# Designing a nanobody against a motility quorum-sensing regulator

The target was the motility quorum-sensing regulator of *Thermodesulfovibrio*, or possibly one domain of it.

Target sequence: MATRKKPAPKKKPHYDLCKFKNLFSNPGKRCITNTAFKGAGELGYMDEDEITDVIEKLSNKNFYKSMPSDRFPELWQDVYIFKDDENDIEIYIKIQIFENKAILVQFKEYKKEEI

Starting nanobody: QVQLVESGGGLVQAGGSLRLSCAASGSISNFEIMGWYRQAPGKQRELVAAILAGGIIMYADSVKGRFTLSRDNAKNTVYLQMNSLKPEDTAVYYCNVLDGGDYWGQGTQVTVSS

The site on the target included helical residues (Asn34, Thr35, Phe37, Lys38), strand residues (among them Cys31, Ile32, Phe98 and Ile103) and loop residues (Arg4, Thr33 and the stretch from Arg71 to Leu75). Both chains are numbered sequentially, without an antibody numbering scheme.

All structures and effects described here came from computation, and none was measured experimentally. Each design was made from, and compared with, the baseline, meaning the best nanobody up to that point. Every mutation was in the nanobody, whose binding loops are CDR1, CDR2 and CDR3.

## CDR2 beside the strands

The first design carried Ala53→Gly in CDR2, where the alanine only grazed target Cys31, Thr33 and Ile103. It was predicted to bind far worse and was discarded. The nanobody could no longer be placed reliably on the target. Glycine lacks a side chain and loosens the backbone, so even a methyl group may have helped to seat this loop.

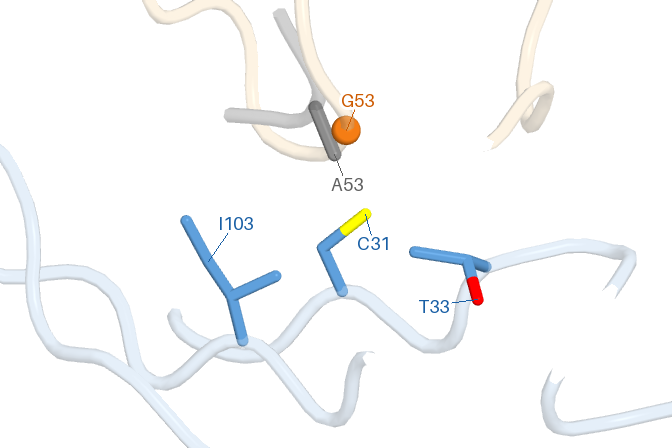
Ala53→Gly near target Cys31, Thr33 and Ile103, with the old side chain in gray, the new in orange and target residues in blue. Throughout, dashed lines are the polar contacts of just the one model drawn; the description keeps to bonds found in a majority of the models.

## CDR3 at Arg71 and the helix

Asp102→Thr replaced a CDR3 residue that formed a salt bridge with target Arg71. The modelled interface deteriorated, and aspartate was retained. Threonine made no lasting contact with the target, probably because a neutral hydroxyl is a poor substitute for a carboxylate opposite arginine.

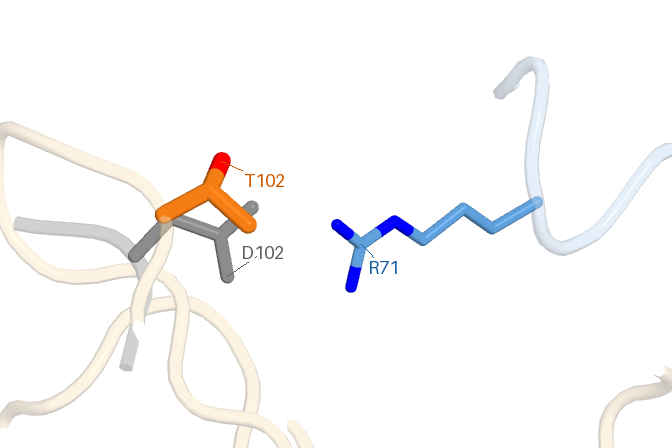
Asp102→Thr beside target Arg71.

Gly100→Asn added a side chain where CDR3 had only a backbone hydrogen bond to target Thr35. This design was predicted to bind better and became the baseline. Asparagine kept that bond, formed another to the backbone of target Asn34 and lay against Lys38. These additions apparently outweighed the loss of a hydrogen bond between nanobody Glu32 and target Thr35.

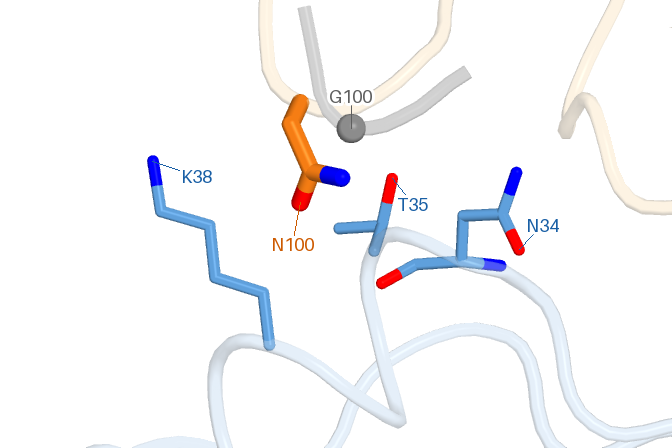
Gly100→Asn with target Asn34, Thr35 and Lys38.

Asp102→Ala again changed the salt-bridge partner of target Arg71. The mutation was expected to reduce affinity greatly and was rejected. No dependable binding arrangement emerged. As with threonine, the negative charge was gone, which suggested that the charge pair helped anchor CDR3.

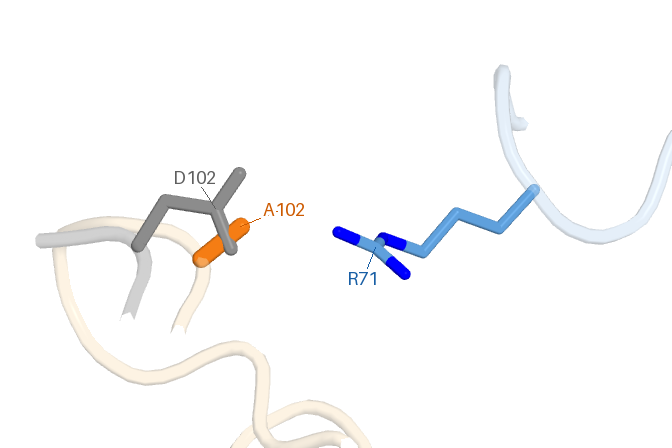
Asp102→Ala beside target Arg71.

## The loops around Arg71 and Phe72

The next design combined Phe31→Val in CDR1, Leu52→Arg in CDR2 and Asp102→Phe. The original residues had, respectively, brushed target Asn34, rested on Phe72 and paired with Arg71. The modelled interface deteriorated sharply, leaving the baseline unchanged. The nanobody docked differently, with Arg52 against target Glu42, Phe102 against Phe37, Met46 and Asp47, and Val31 without a consistent partner. Losing both a hydrophobic contact and the salt bridge may have displaced it, although the individual effects could not be separated.

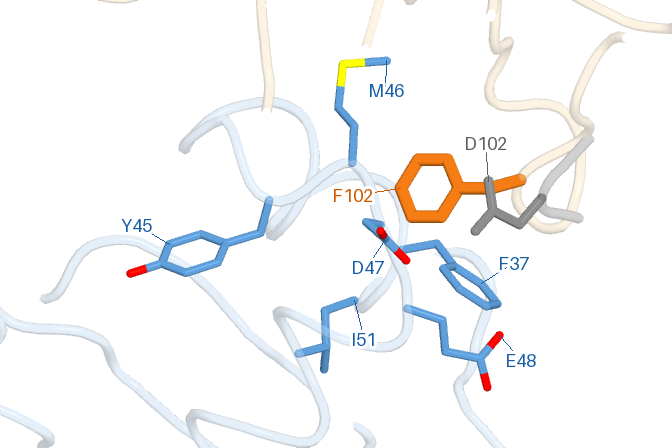
Asp102→Phe near target Phe37, Met46 and Asp47, with the baseline nanobody superimposed on the variant.

Ile33→Ala shortened a CDR1 side chain that touched target Arg71 and Phe72. Predicted binding improved, and the mutation was carried forward. Alanine still met Phe72 but no longer reached Arg71, while nanobody Asp99 lost its packing against target Asn34. The contacts did not explain the gain, though the branched isoleucine may have crowded the target loop.

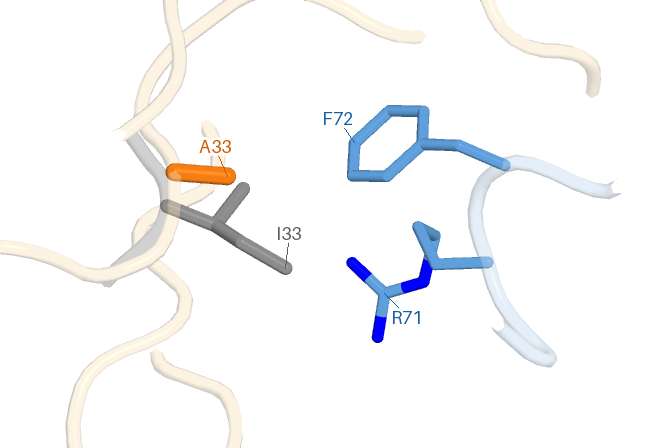
Ile33→Ala with target Arg71 and Phe72.

## From the helix to Glu74

Asn100→Trp changed a residue that, in this baseline, lay against target Thr35 and bonded to it through the backbone. The design was predicted to bind much worse and was dropped. Its position on the target became uncertain, perhaps because the large indole ring could not fit beside the helix.

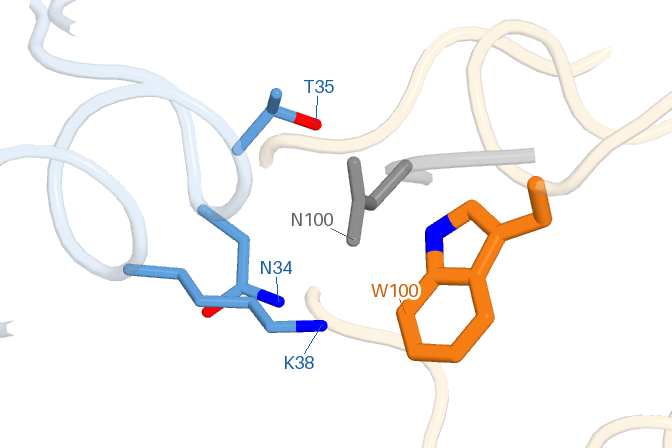
Asn100→Trp near target Asn34, Thr35 and Lys38.

Asn30→Gly in CDR1, Met58→Arg in CDR2 and Asn100→Gly were then made together. Asn30 had touched target Thr33 and shared a backbone hydrogen bond with Asn34, while Met58 met Phe72 and Asn100 met Thr35. The combination was expected to reduce affinity and was not kept. Both glycines preserved their backbone bonds but lost the side-chain packing, and Arg58 exchanged the Phe72 contact for a salt bridge with target Glu74. The new charge pair apparently did not make up for the losses.

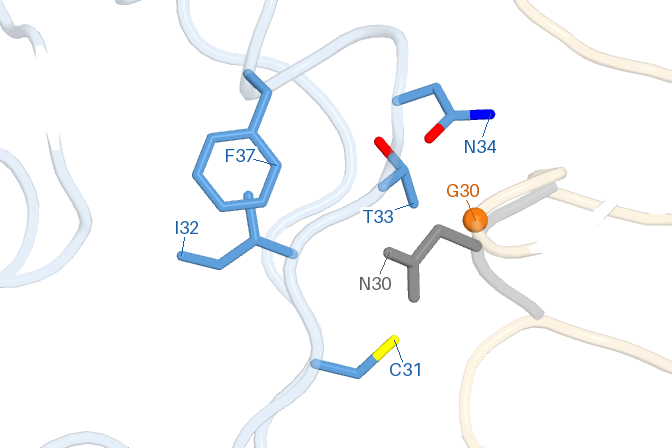
Asn30→Gly near target Ile32, Thr33 and Asn34.

## CDR2 and its neighbours across the site

Ala53→Ile, Ile56→Tyr and Met58→Arg all fell in CDR2. Ala53 had skimmed target Cys31, Thr33 and Ile103, Ile56 had touched Phe98, and Met58 had touched Phe72. The modelled interface improved greatly, making this the new baseline.

Ile53 settled against target Cys31, Ile32 and Thr33. Tyr56 spread across Glu74, Leu75 and Phe98 and hydrogen-bonded to Glu74. Arg58 lay along Phe72 and Glu74 and formed a salt bridge with the latter, despite approaching the positively charged Arg4. Elsewhere, nanobody Asn30 gained a hydrogen bond to the target Ile32 backbone, and Asp99 regained its packing against Asn34. Nanobody Glu32, Leu47 and Asn96 lost contacts with target Val105, Phe72 and Arg71, respectively. Fuller coverage by CDR2 probably drove the gain, but this design could not assign it to any one mutation.

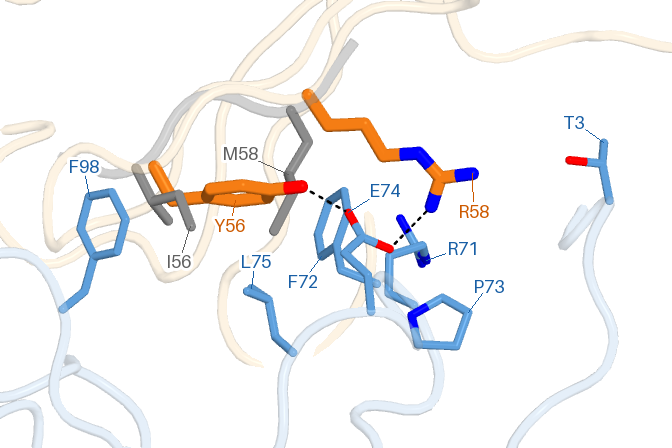
Met58→Arg and Ile56→Tyr with target Phe72, Glu74, Leu75 and Phe98.

Another design combined Ala33→Thr, Ile53→Ala and Asn100→Ser, at residues touching target Phe72, the Cys31–Thr33 segment and Thr35, respectively. It was predicted to bind far worse and was set aside. No reliable complex was obtained. Reduced packing at position 53 and renewed branching at position 33 were plausible causes, but serine could also have contributed.

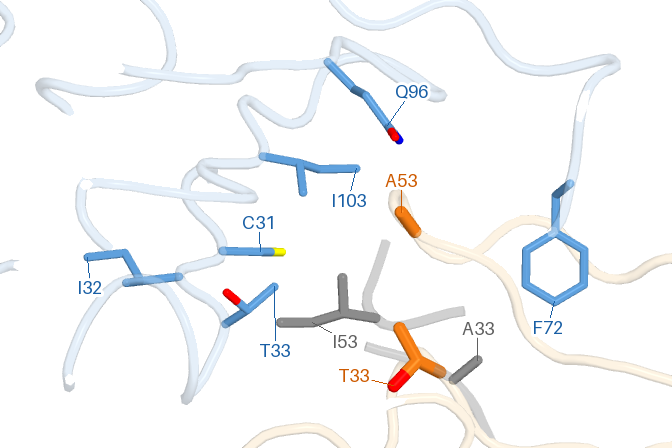
Ile53→Ala and Ala33→Thr near target Cys31, Ile32, Thr33 and Phe72, with the variant superimposed on the baseline.

Arg58→Asp reversed the charge of a residue that touched target Phe72, paired with Glu74 and sat near Arg4. Predicted binding was essentially unchanged, and arginine stayed. Aspartate kept the Phe72 contact and formed a salt bridge with Arg4 instead. Nanobody Tyr56 lost its contacts with Glu74, but Tyr37 and Arg45 reached the target's N-terminus, and Asn96 again bonded to Arg71. With a partner of each sign nearby, this position seemed able to use either charge.

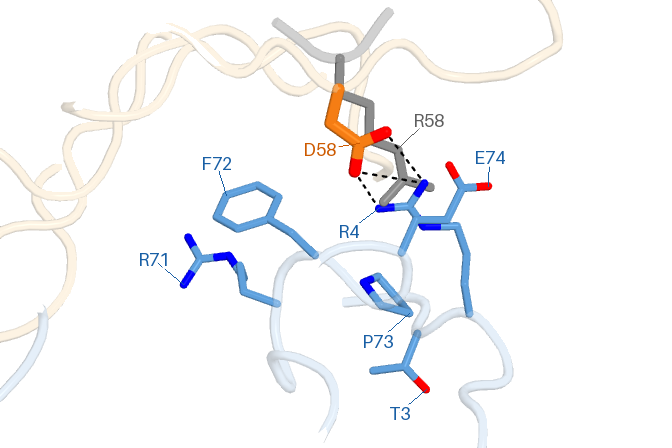
Arg58→Asp among target Arg4, Phe72 and Glu74.

Ile53→Leu and Gly54→Asn in CDR2 were combined with Asp99→Asn in CDR3. Ile53 had covered target Cys31 to Thr33, Gly54 had lightly touched Cys31, Phe98, Lys101 and Ile103, and Asp99 had hydrogen-bonded to Asn34. A large reduction in affinity was predicted, so none was adopted. Leu53 lost target Ile32, Asn54 pressed against Phe98 and Ile103, and Asn99 kept aspartate's contacts. Nanobody Asn96 regained its bond to Arg71. The altered shape of CDR2 may have been responsible, though the lost charge at position 99 could not be excluded.

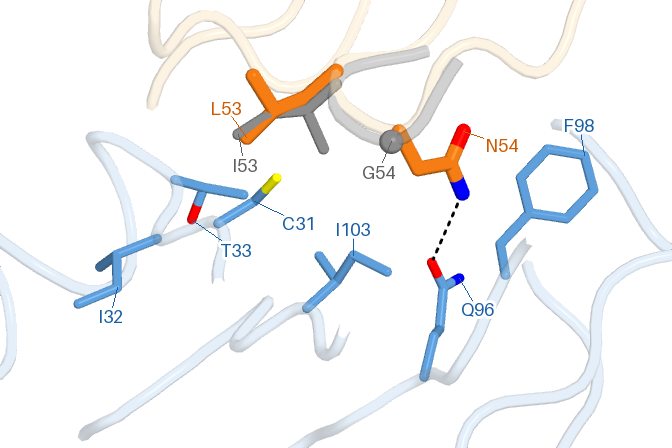
Ile53→Leu and Gly54→Asn near target Cys31, Ile32, Thr33, Phe98 and Ile103.

Ala50→Leu and Tyr56→Trp in CDR2 were accompanied by Asn100→Ser. Ala50 had met target Phe72, Tyr56 had contacted Glu74, Leu75 and Phe98, and Asn100 had met Thr35. The modelled interface deteriorated markedly, and the baseline stood. Leu50 still touched Phe72, Trp56 extended to it but lacked tyrosine's hydrogen bond to Glu74, and Ser100 hydrogen-bonded to Thr35. Nanobody Tyr37, in the framework, lost its bond to target Arg71, and Arg58 lost its packing against Glu74. Extra bulk around Phe72 may have disturbed these neighbouring interactions.

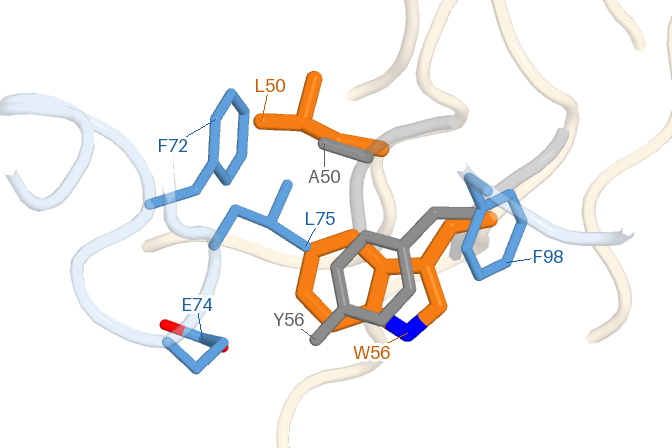
Tyr56→Trp and Ala50→Leu with target Phe72, Glu74, Leu75 and Phe98.

## The surface from Cys31 to Lys38

Asn30→Asp changed a CDR1 residue that touched target Thr33 and Asn34 and hydrogen-bonded to the backbones of Ile32 and Asn34. This design was predicted to bind far worse and was rejected. Aspartate retained only the backbone-to-backbone bond with Asn34, although nanobody Asn96 recovered its bond to Arg71. Asparagine's amide can donate a hydrogen bond to a backbone carbonyl, whereas a carboxylate cannot, which probably explains the cost of so small a change in shape.

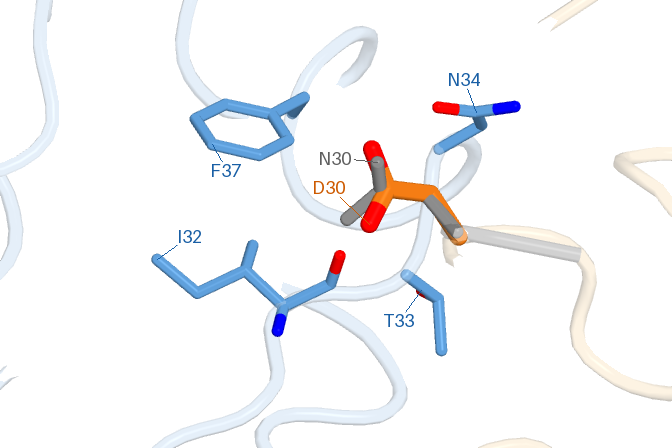
Asn30→Asp with target Ile32, Thr33, Asn34 and Phe37.

Asn100→Gly, now on its own, removed the side chain resting against target Thr35. The mutation was expected to reduce affinity, and asparagine remained. Glycine made only a backbone hydrogen bond to Thr35. Asparagine had thus been favored over glycine in different baselines, perhaps because it added contact without excessive bulk.

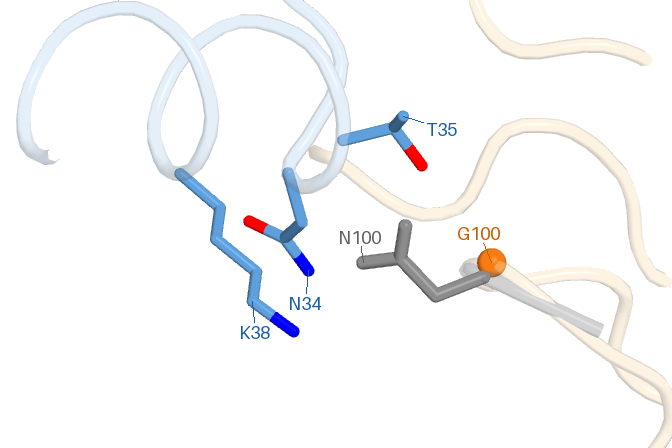
Asn100→Gly near target Asn34, Thr35 and Lys38.

Phe31→Tyr added a hydroxyl to a CDR1 ring that only brushed target Asn34. The modelled interface was about as good as before, so phenylalanine was kept. Tyrosine made the same marginal contact, and its hydroxyl apparently found no partner on the target.

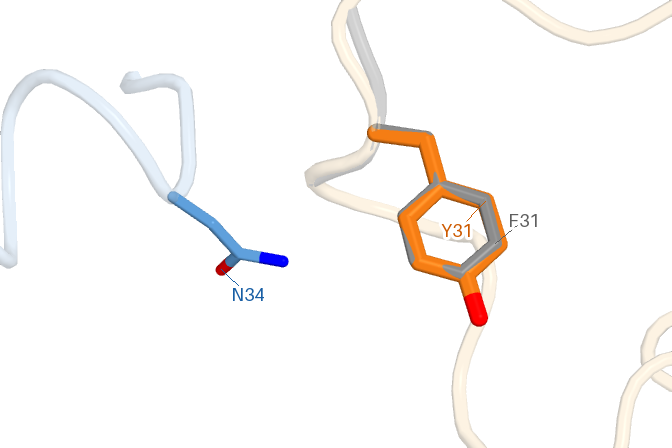
Phe31→Tyr beside target Asn34.

Ile53→Thr put a smaller, polar residue in place of the one covering target Cys31, Ile32 and Thr33. Predicted binding weakened, and the baseline was retained. Threonine reached Cys31 and Thr33 but not Ile32. Since it branches at the same carbon as isoleucine, branching alone seemed insufficient without the nonpolar length.

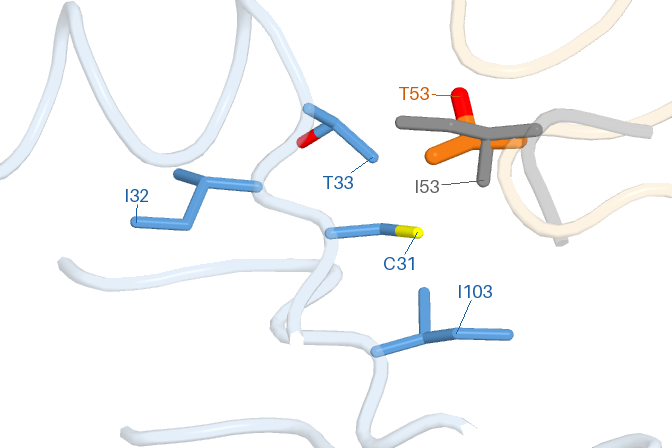
Ile53→Thr with target Cys31, Ile32, Thr33 and Ile103.

Leu52→Met, Ile53→Ala and Asn100→Asp together altered residues touching target Phe72, the Cys31–Thr33 segment and Thr35, respectively. The design was expected to reduce affinity substantially and was discarded. The nanobody shifted on the target. Met52 still met Phe72 and Asp100 formed a salt bridge with Lys38, but Ala53 only skimmed Cys31, Thr33 and Ile103. Lost packing at position 53 was a likely contributor, consistent with the threonine result.

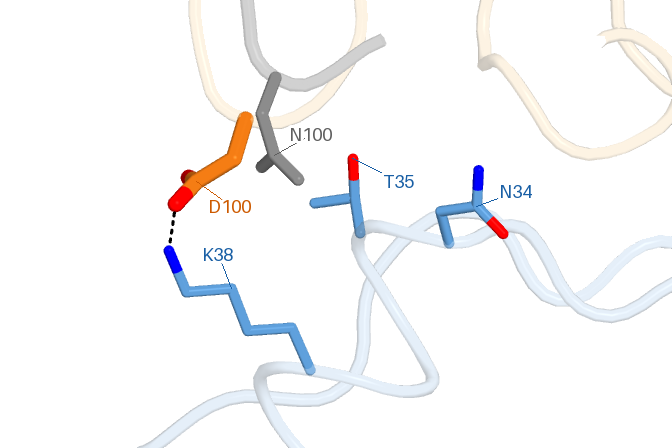
Asn100→Asp near target Asn34, Thr35 and Lys38.

## The complete interface

The best design overall carried Ile33→Ala, Ala53→Ile, Ile56→Tyr, Met58→Arg and Gly100→Asn. It was predicted, with a confidently modelled interface, to bind far better than the starting nanobody.

Final sequence: QVQLVESGGGLVQAGGSLRLSCAASGSISNFEAMGWYRQAPGKQRELVAAILIGGYIRYADSVKGRFTLSRDNAKNTVYLQMNSLKPEDTAVYYCNVLDNGDYWGQGTQVTVSS

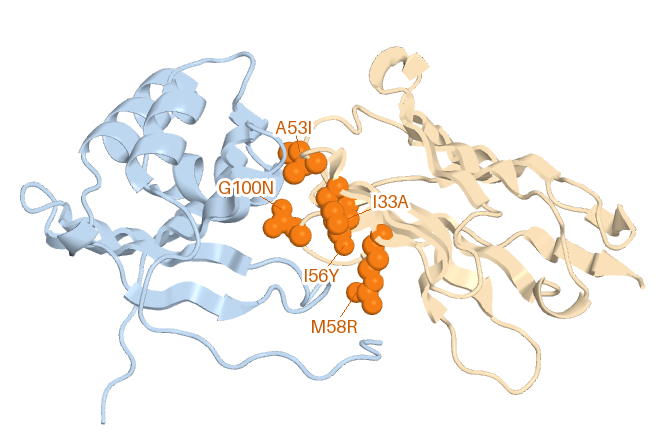
The final complex, with the target in pale blue, the nanobody in pale orange and side chains that differ from the start as orange spheres.

## What the target asks of a binder

Along target Cys31 to Thr35, the predictions favored closely fitted side chains. Nanobody position 30 called for asparagine, whose amide could bond to the target backbone, and position 53 for isoleucine, which reached Ile32. Position 100 did better with asparagine than with glycine or tryptophan, while neighbouring Asp99 bonded to target Asn34.

At target Arg71, the predictions favored a negative charge at nanobody position 102, accompanied by a hydrogen bond from Tyr37 and contact from Leu98. Target Phe72 was enclosed by nanobody Ala33, Ala50 and Leu52, with alanine preferred to isoleucine at position 33. Tyr56 suited the mixed polar and hydrophobic surface of target Glu74, Leu75 and Phe98, although it was never tested alone. Position 58 accepted arginine or aspartate, and position 31 either phenylalanine or tyrosine.

The clearest changes to avoid were removing the charge at position 102, introducing aspartate at 30, shrinking the side chain at 53 and placing a bulky ring at 100. Larger residues at 50 and 54 were also suspect, but only from combined mutations. In these models, a new salt bridge or hydrogen bond did not rescue a design that gave up close fit elsewhere.